# Nanobody design against a heavy-metal-associated domain

An exposed β-strand offers a binder backbone hydrogen bonds, but water can supply those too. When the strand carries small alanines and acidic aspartates, with a partly polar helix alongside, the problem is to match those polar groups while also burying nonpolar surface. This is the site presented by the target, a heavy-metal-associated domain-containing protein from Actinomycetes. All structures and binding outcomes here are computer predictions, not measurements.

Target sequence: MNEVSYKVSGMSCAHCADAITRSLNALPGIDAVAVDIATGTVRVSGSGSAEDIRAAVAEAGYEVVHA

Starting nanobody (VHH): QVQLQESGGGLEQPGGSLRLSCATSGVILRDYDFGWYRQAPGKQRELVATFATDGRTNYADFVEGRFTISRDNAKNTVYLQMNGLRPEDTAVYYCHAERFDARRLILLDYWGQGTQVTVSS

In silico complex, binder last:
Amino acid sequence: MNEVSYKVSGMSCAHCADAITRSLNALPGIDAVAVDIATGTVRVSGSGSAEDIRAAVAEAGYEVVHA
Amino acid sequence: QVQLQESGGGLEQPGGSLRLSCATSGVILRDYDFGWYRQAPGKQRELVATFATDGRTNYADFVEGRFTISRDNAKNTVYLQMNGLRPEDTAVYYCHAERFDARRLILLDYWGQGTQVTVSS
Repeated sequence: MNEVSYKVSGMSCAHCADAITRSLNALPGIDAVAVDIATGTVRVSGSGSAEDIRAAVAEAGYEVVHA
Repeated sequence: QVQLQESGGGLEQPGGSLRLSCATSGVILRDYDFGWYRQAPGKQRELVATFATDGRTNYADFVEGRFTISRDNAKNTVYLQMNGLRPEDTAVYYCHAERFDARRLILLDYWGQGTQVTVSS
């Protein structure tokens, strides 16, 4: 199972995590999402590309800040 | 490791019945909100039914009383009983589990791999 972790700026509450998760679930091939609000970390499992994941996070109003 | 595995799909005639099962591992069912979603080719995945942690259930309008979601905590399994099947119900059906851990501030969201339901026209 390939799980990739992304650091996301601007995430401070449950609504942020929920918005990011919904945007990611619109992508094909997403099996699981875990959002750790305290660390600003989004872990994604499945076949989504890093580029598509960055775009989905941006659609939710947030930014992936480094790999 | 959380895993969700759907089964029970297949080919049915209009008016027929199927029972879908979502076998779970790595979860305590009472801690998660569960749902069934479906996706027909070329369409977005849409909600069919939910079973909340407090036992409340909800159904999409298109269900029209034909489907019933249920939970068996002893077997770690969530079910969707599908009656009165129509060709429009043809889709891949996905089990979904979600939990917000407010102590750790972690949102968890898991999908199964899907089971095909086909209703002949």

Numbering runs sequentially along each chain and follows no antibody scheme. The binder's CDR3 lies along the target strand, with binder Leu105, Leu107, Asp109 and framework Trp111 pairing backbone to backbone with target Ile37, Val35, Val33 and Asp31, respectively. Binder side chains also reach the helix bearing target Ala17, Asp18, Thr21 and Asn25.

Every substitution is in the binder. Each trial is built on and compared with the baseline, the best design so far.

## Trial 1: p.Leu105Gln and p.Leu108Asn

With p.Leu105Gln and p.Leu108Asn in CDR3, predicted binding is greatly reduced. In the baseline, Leu105 rests against target Ile37 and Leu108 against target Ala34. The variant has no reliable placement on the target. Polar amides plausibly suit these nonpolar partners poorly, though either substitution could be responsible.

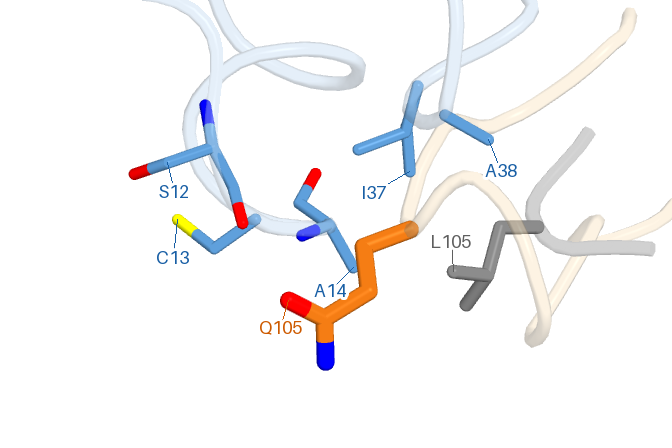
p.Leu105Gln overlaid on the baseline pose near target Ala14, Ile37 and Ala38, with the old side chain gray, the new one orange and target residues blue. Dashes in these pictures mark polar contacts in a single prediction; the text goes by what most predictions agree on, which may be fewer bonds.

## Trial 2: p.Phe100Leu and p.Ile106Lys

Combining p.Phe100Leu and p.Ile106Lys in CDR3 is predicted to diminish binding sharply. Phe100 normally covers target Ala14 and Ile37, while Ile106 lies against target Asp36. Lysine might in principle pair with that aspartate, but no dependable complex emerges. Losing the aromatic ring, the branched hydrophobe or both may explain this.

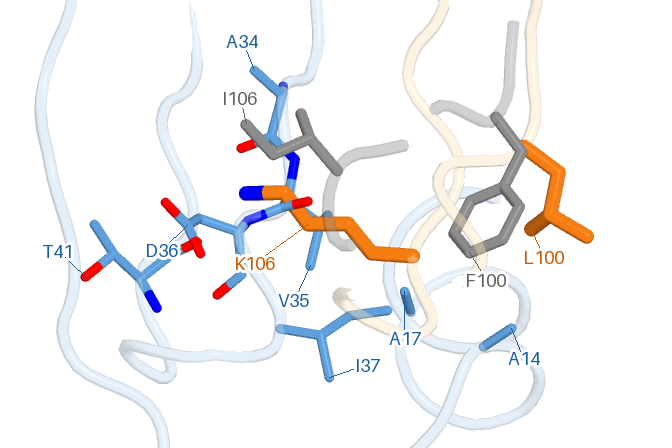
p.Phe100Leu and p.Ile106Lys overlaid on the baseline pose near target Ala14, Asp36 and Ile37.

## Trial 3: p.Tyr32Trp

With p.Tyr32Trp in CDR1, predicted binding is improved. Neither the tyrosine nor the tryptophan touches the target consistently, so the contacts do not explain the gain. The larger ring might support the binder's own loops, but that is conjecture. Trp32 is carried into the baseline.

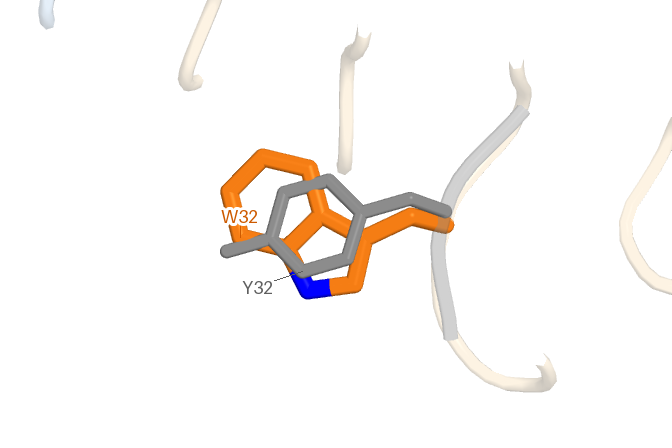
p.Tyr32Trp, with no target residue close enough to be drawn.

## Trial 4: p.Asp109Asn

The p.Asp109Asn variant is expected to be a weaker binder. In CDR3, Asp109 sits against target Thr21 and hydrogen-bonds to target Asn25. Asparagine keeps the Thr21 contact and the backbone pairing with target Val33, and also leans on that valine, but loses the Asn25 bond. Binder Leu105 also stops packing against target Ile37. The missing hydrogen bond is a likely cost, despite the similar side-chain shape.

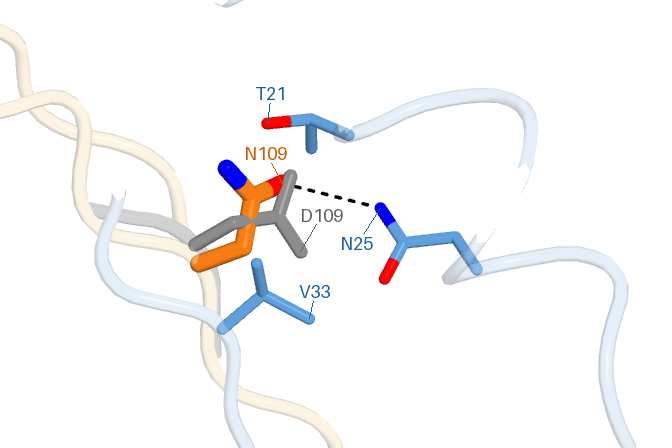
p.Asp109Asn beside target Thr21, Asn25 and Val33.

## Trial 5: p.Asp109Glu

With p.Asp109Glu, the modelled interface deteriorates severely. Glutamate retains the backbone pairing with target Val33 but engages neither Thr21 nor Asn25. Binder Leu107 also loses contact with target Asp18, and binder Trp111 loses its hydrogen bond to target Asn25. Since the charge is the same, the extra methylene probably makes the side chain too long for this spot.

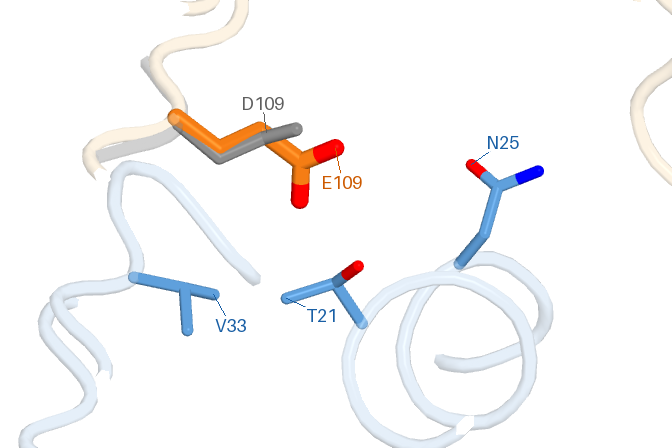
p.Asp109Glu beside target Thr21, Asn25 and Val33.

## Trial 6: p.Leu107Val and p.Leu108Ile

After p.Leu107Val and p.Leu108Ile in CDR3, predicted binding is much weaker. Baseline Leu107 reaches target Ala17 and Asp18 on the helix, and Leu108 covers target Ala34 on the strand. Both replacements are hydrophobic, yet the binding geometry becomes uncertain. Branching nearer the backbone may spoil the fit at one or both positions.

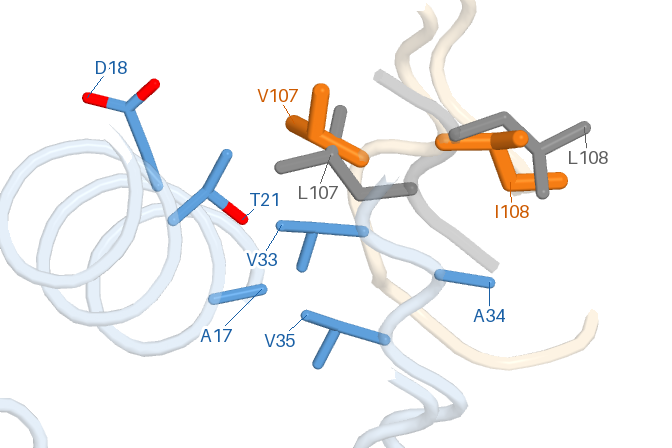
p.Leu107Val and p.Leu108Ile overlaid on the baseline pose near target Ala17, Asp18 and Ala34.

## Trial 7: p.Ile106Gly

On its own, p.Ile106Gly is predicted to diminish binding greatly. It removes the side chain lying against target Asp36, and the binder no longer docks convincingly. Isoleucine favors an extended backbone whereas glycine is very flexible, so the substitution may also loosen the strand-pairing stretch of CDR3.

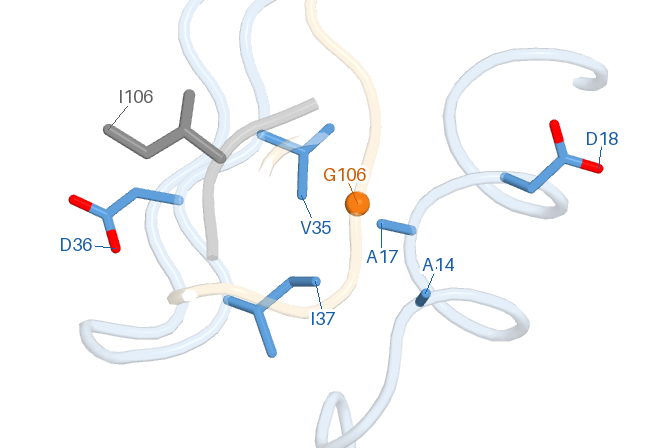
p.Ile106Gly overlaid on the baseline pose near target Val35, Asp36 and Ile37.

## Trial 8: p.Leu107Met and p.Tyr110Ala

The variant carrying p.Leu107Met and p.Tyr110Ala is expected to be a far weaker binder. A flexible chain replaces the leucine against target Ala17 and Asp18, and a methyl group replaces the CDR3 ring covering target Ala32. No trustworthy arrangement results. Poorer packing is plausible at both places, and their effects cannot be separated.

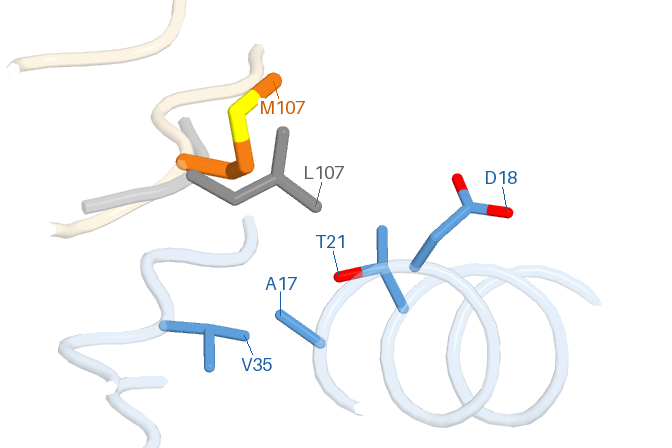
p.Leu107Met overlaid on the baseline pose near target Ala17, Asp18 and Thr21.

## Trial 9: p.Phe100Leu and p.Leu107Ile

When p.Phe100Leu accompanies p.Leu107Ile, predicted binding is sharply reduced. The original residues cover target Ala14 and Ile37, and Ala17 and Asp18, respectively, while the variant's contacts cannot be assigned reliably. Both replacements remain nonpolar, which suggests that shape matters here. Leu100 is shared with trial 2 but is not tested alone.

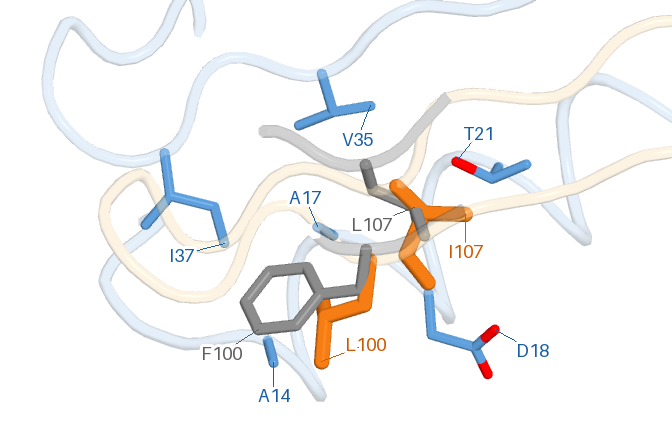
p.Phe100Leu and p.Leu107Ile overlaid on the baseline pose near target Ala14, Ala17, Asp18 and Ile37.

## Trial 10: p.Leu107Gln and p.Leu108Gly

With p.Leu107Gln and p.Leu108Gly, the modelled interface deteriorates badly. The leucine facing target Ala17 and Asp18 becomes a polar amide, and the side chain over target Ala34 disappears. The binder finds no well-defined position, perhaps because it gives up nonpolar packing on both helix and strand.

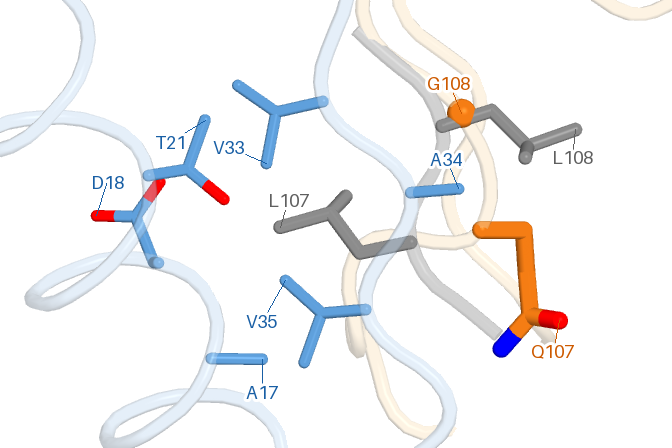
p.Leu107Gln and p.Leu108Gly overlaid on the baseline pose near target Ala17, Asp18 and Ala34.

## Trial 11: p.Leu107Gln

For p.Leu107Gln alone, predicted binding is much weaker. Glutamine preserves the backbone hydrogen bond to target Val35 but loses leucine's packing against Ala17 and Asp18. This isolates position 107 and suggests that strand pairing is insufficient without a side chain fitted to the helix.

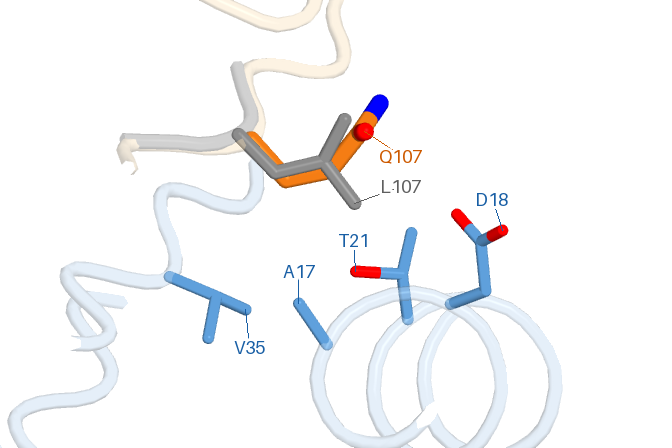
p.Leu107Gln beside target Ala17, Asp18, Thr21 and Val35.

## Trial 12: p.Arg99Tyr and p.Leu105Gly

Together, p.Arg99Tyr and p.Leu105Gly in CDR3 are predicted to diminish binding severely. Arg99 has no lasting target contact, whereas Leu105 both packs against target Ile37 and pairs with its backbone. The variant's placement is unresolved. Glycine could loosen this end of the pairing, although tyrosine might also disturb the loop.

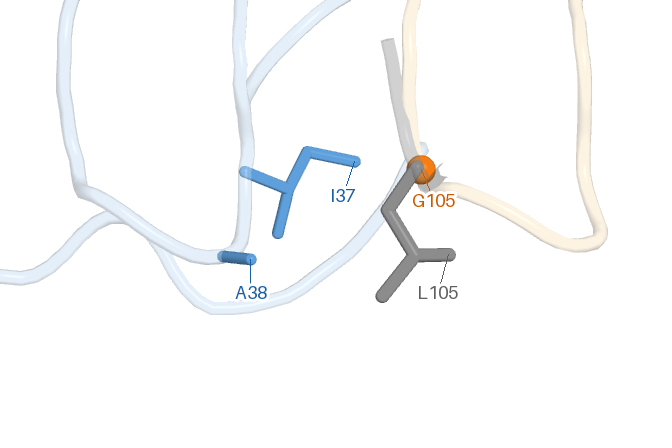
p.Leu105Gly beside target Ile37 and Ala38.

## Trial 13: p.Arg104Trp and p.Leu107Val

With p.Arg104Trp and p.Leu107Val in CDR3, predicted binding is greatly reduced. Baseline Arg104 only grazes target Asp36, while Leu107 is seated against target Ala17 and Asp18. No credible complex is obtained. Valine may be too short to reach the helix, but the new bulk and lost charge at 104 could contribute.

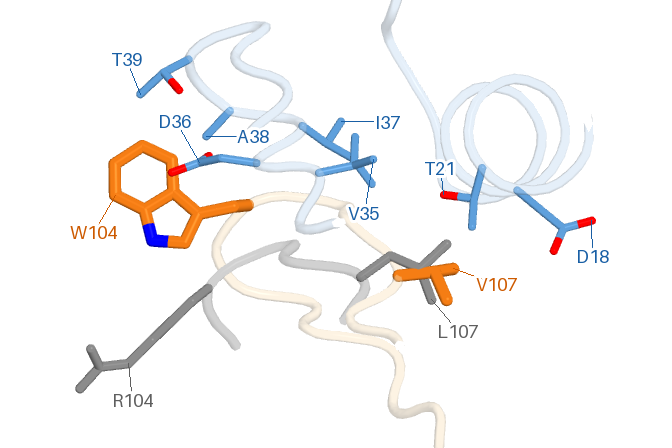
p.Arg104Trp and p.Leu107Val overlaid on the baseline pose near target Asp18, Thr21 and Asp36.

## Trial 14: p.Leu107Trp and p.Leu108Trp

Introducing p.Leu107Trp and p.Leu108Trp gives what is expected to be a much weaker binder. Large indole rings replace the leucines against target Ala17, Asp18 and Ala34, and the docking becomes unreliable. One or both rings may crowd the interface and hold the backbones apart.

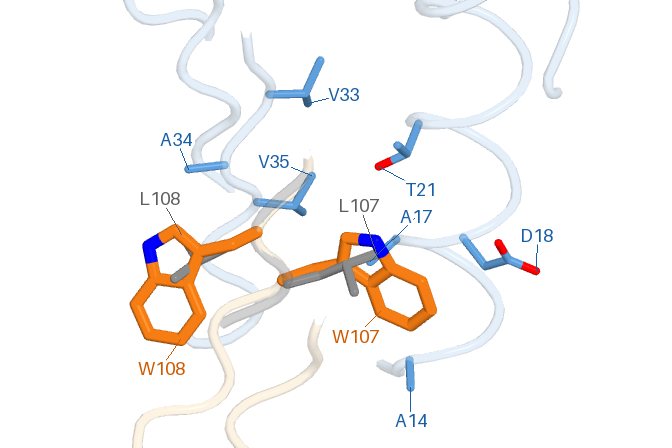
p.Leu107Trp and p.Leu108Trp beside target Ala17, Asp18 and Ala34.

## Trial 15: p.Thr53Ser and p.Asp109Ser

The combination of p.Thr53Ser and p.Asp109Ser is predicted to boost binding. Position 53, in CDR2, makes no steady target contact with either residue. Ser109 gives up the packing against target Thr21 but keeps the Asn25 hydrogen bond and the backbone pairing with Val33. Asparagine and glutamate both lose that Asn25 bond, so it appears to matter more than negative charge. Neither serine can be credited alone, and both join Trp32 in the baseline.

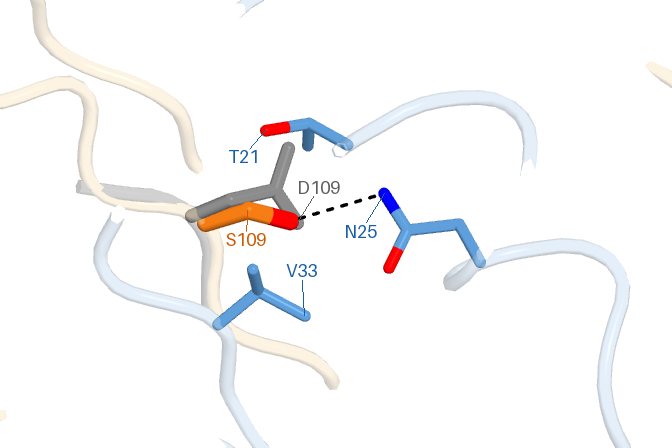
p.Asp109Ser beside target Thr21, Asn25 and Val33.

## Trial 16: p.Ala52Leu and p.Glu98Leu

With p.Ala52Leu and p.Glu98Leu, predicted binding is stronger. Position 52, in CDR2, has no persistent target contact before or after. In CDR3, Glu98 lies near the similarly charged target Asp18, whereas Leu98 is neutral and just brushes target Thr21. Relief of repulsion is a plausible explanation, though the substitutions are not tested separately.

Elsewhere, binder framework Arg45 regains a hydrogen bond to the backbone of target Asn25 that the starting design also makes. Against this, binder Arg104 approaches the positive target Arg43, and binder Leu105 loses its packing on target Ile37. Both substitutions are kept.

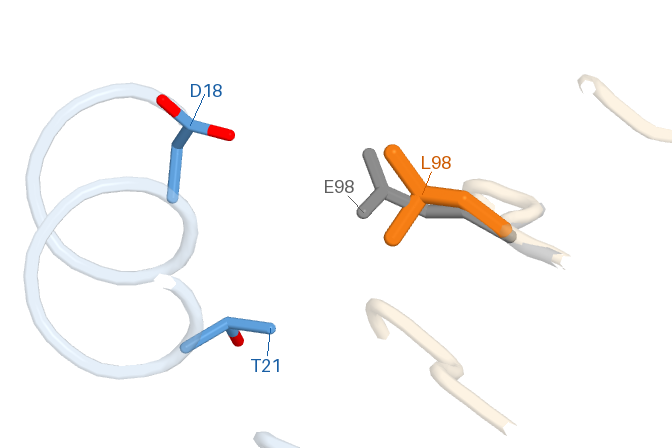
p.Glu98Leu beside target Asp18 and Thr21.

## Final design

The best design overall carries p.Tyr32Trp, p.Ala52Leu, p.Thr53Ser, p.Glu98Leu and p.Asp109Ser. Its interface is modelled with confidence, and its predicted binding is far stronger than that of the starting nanobody.

Final sequence: QVQLQESGGGLEQPGGSLRLSCATSGVILRDWDFGWYRQAPGKQRELVATFLSDGRTNYADFVEGRFTISRDNAKNTVYLQMNGLRPEDTAVYYCHALRFDARRLILLSYWGQGTQVTVSS

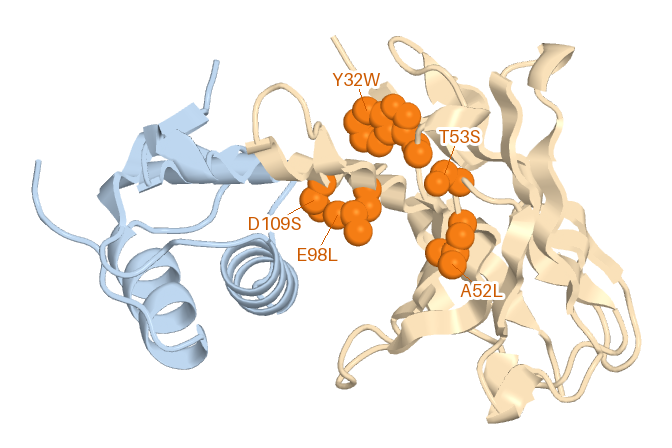
The final complex, with the target pale blue, the binder pale orange and side chains that differ from the start as orange spheres.

## What the target wants from a binder

The predictions favor an extended binder segment that pairs with the target strand through positions 105, 107, 109 and 111. Single substitutions give the clearest side-chain evidence, supporting Leu107 against target Ala17 and Asp18, and Ile106 against Asp36. Paired substitutions suggest, less firmly, keeping Phe100 and Leu105 near target Ile37, Leu108 over Ala34 and Tyr110 over Ala32.

Target Asn25 appears to want a short hydrogen-bonding partner at binder position 109, such as serine or aspartate, alongside framework Arg45 and Trp111. A neutral residue at 98 seems preferable near target Asp18. Binder Trp32, Leu52 and Ser53 belong to the favored design without any direct contact to explain their role.

The predictions argue against glycine in the pairing segment, glutamine at 107, and asparagine or glutamate at 109. Even hydrophobic replacements for Leu107 call for caution, since every variant containing one, always alongside a second substitution, has much weaker predicted binding.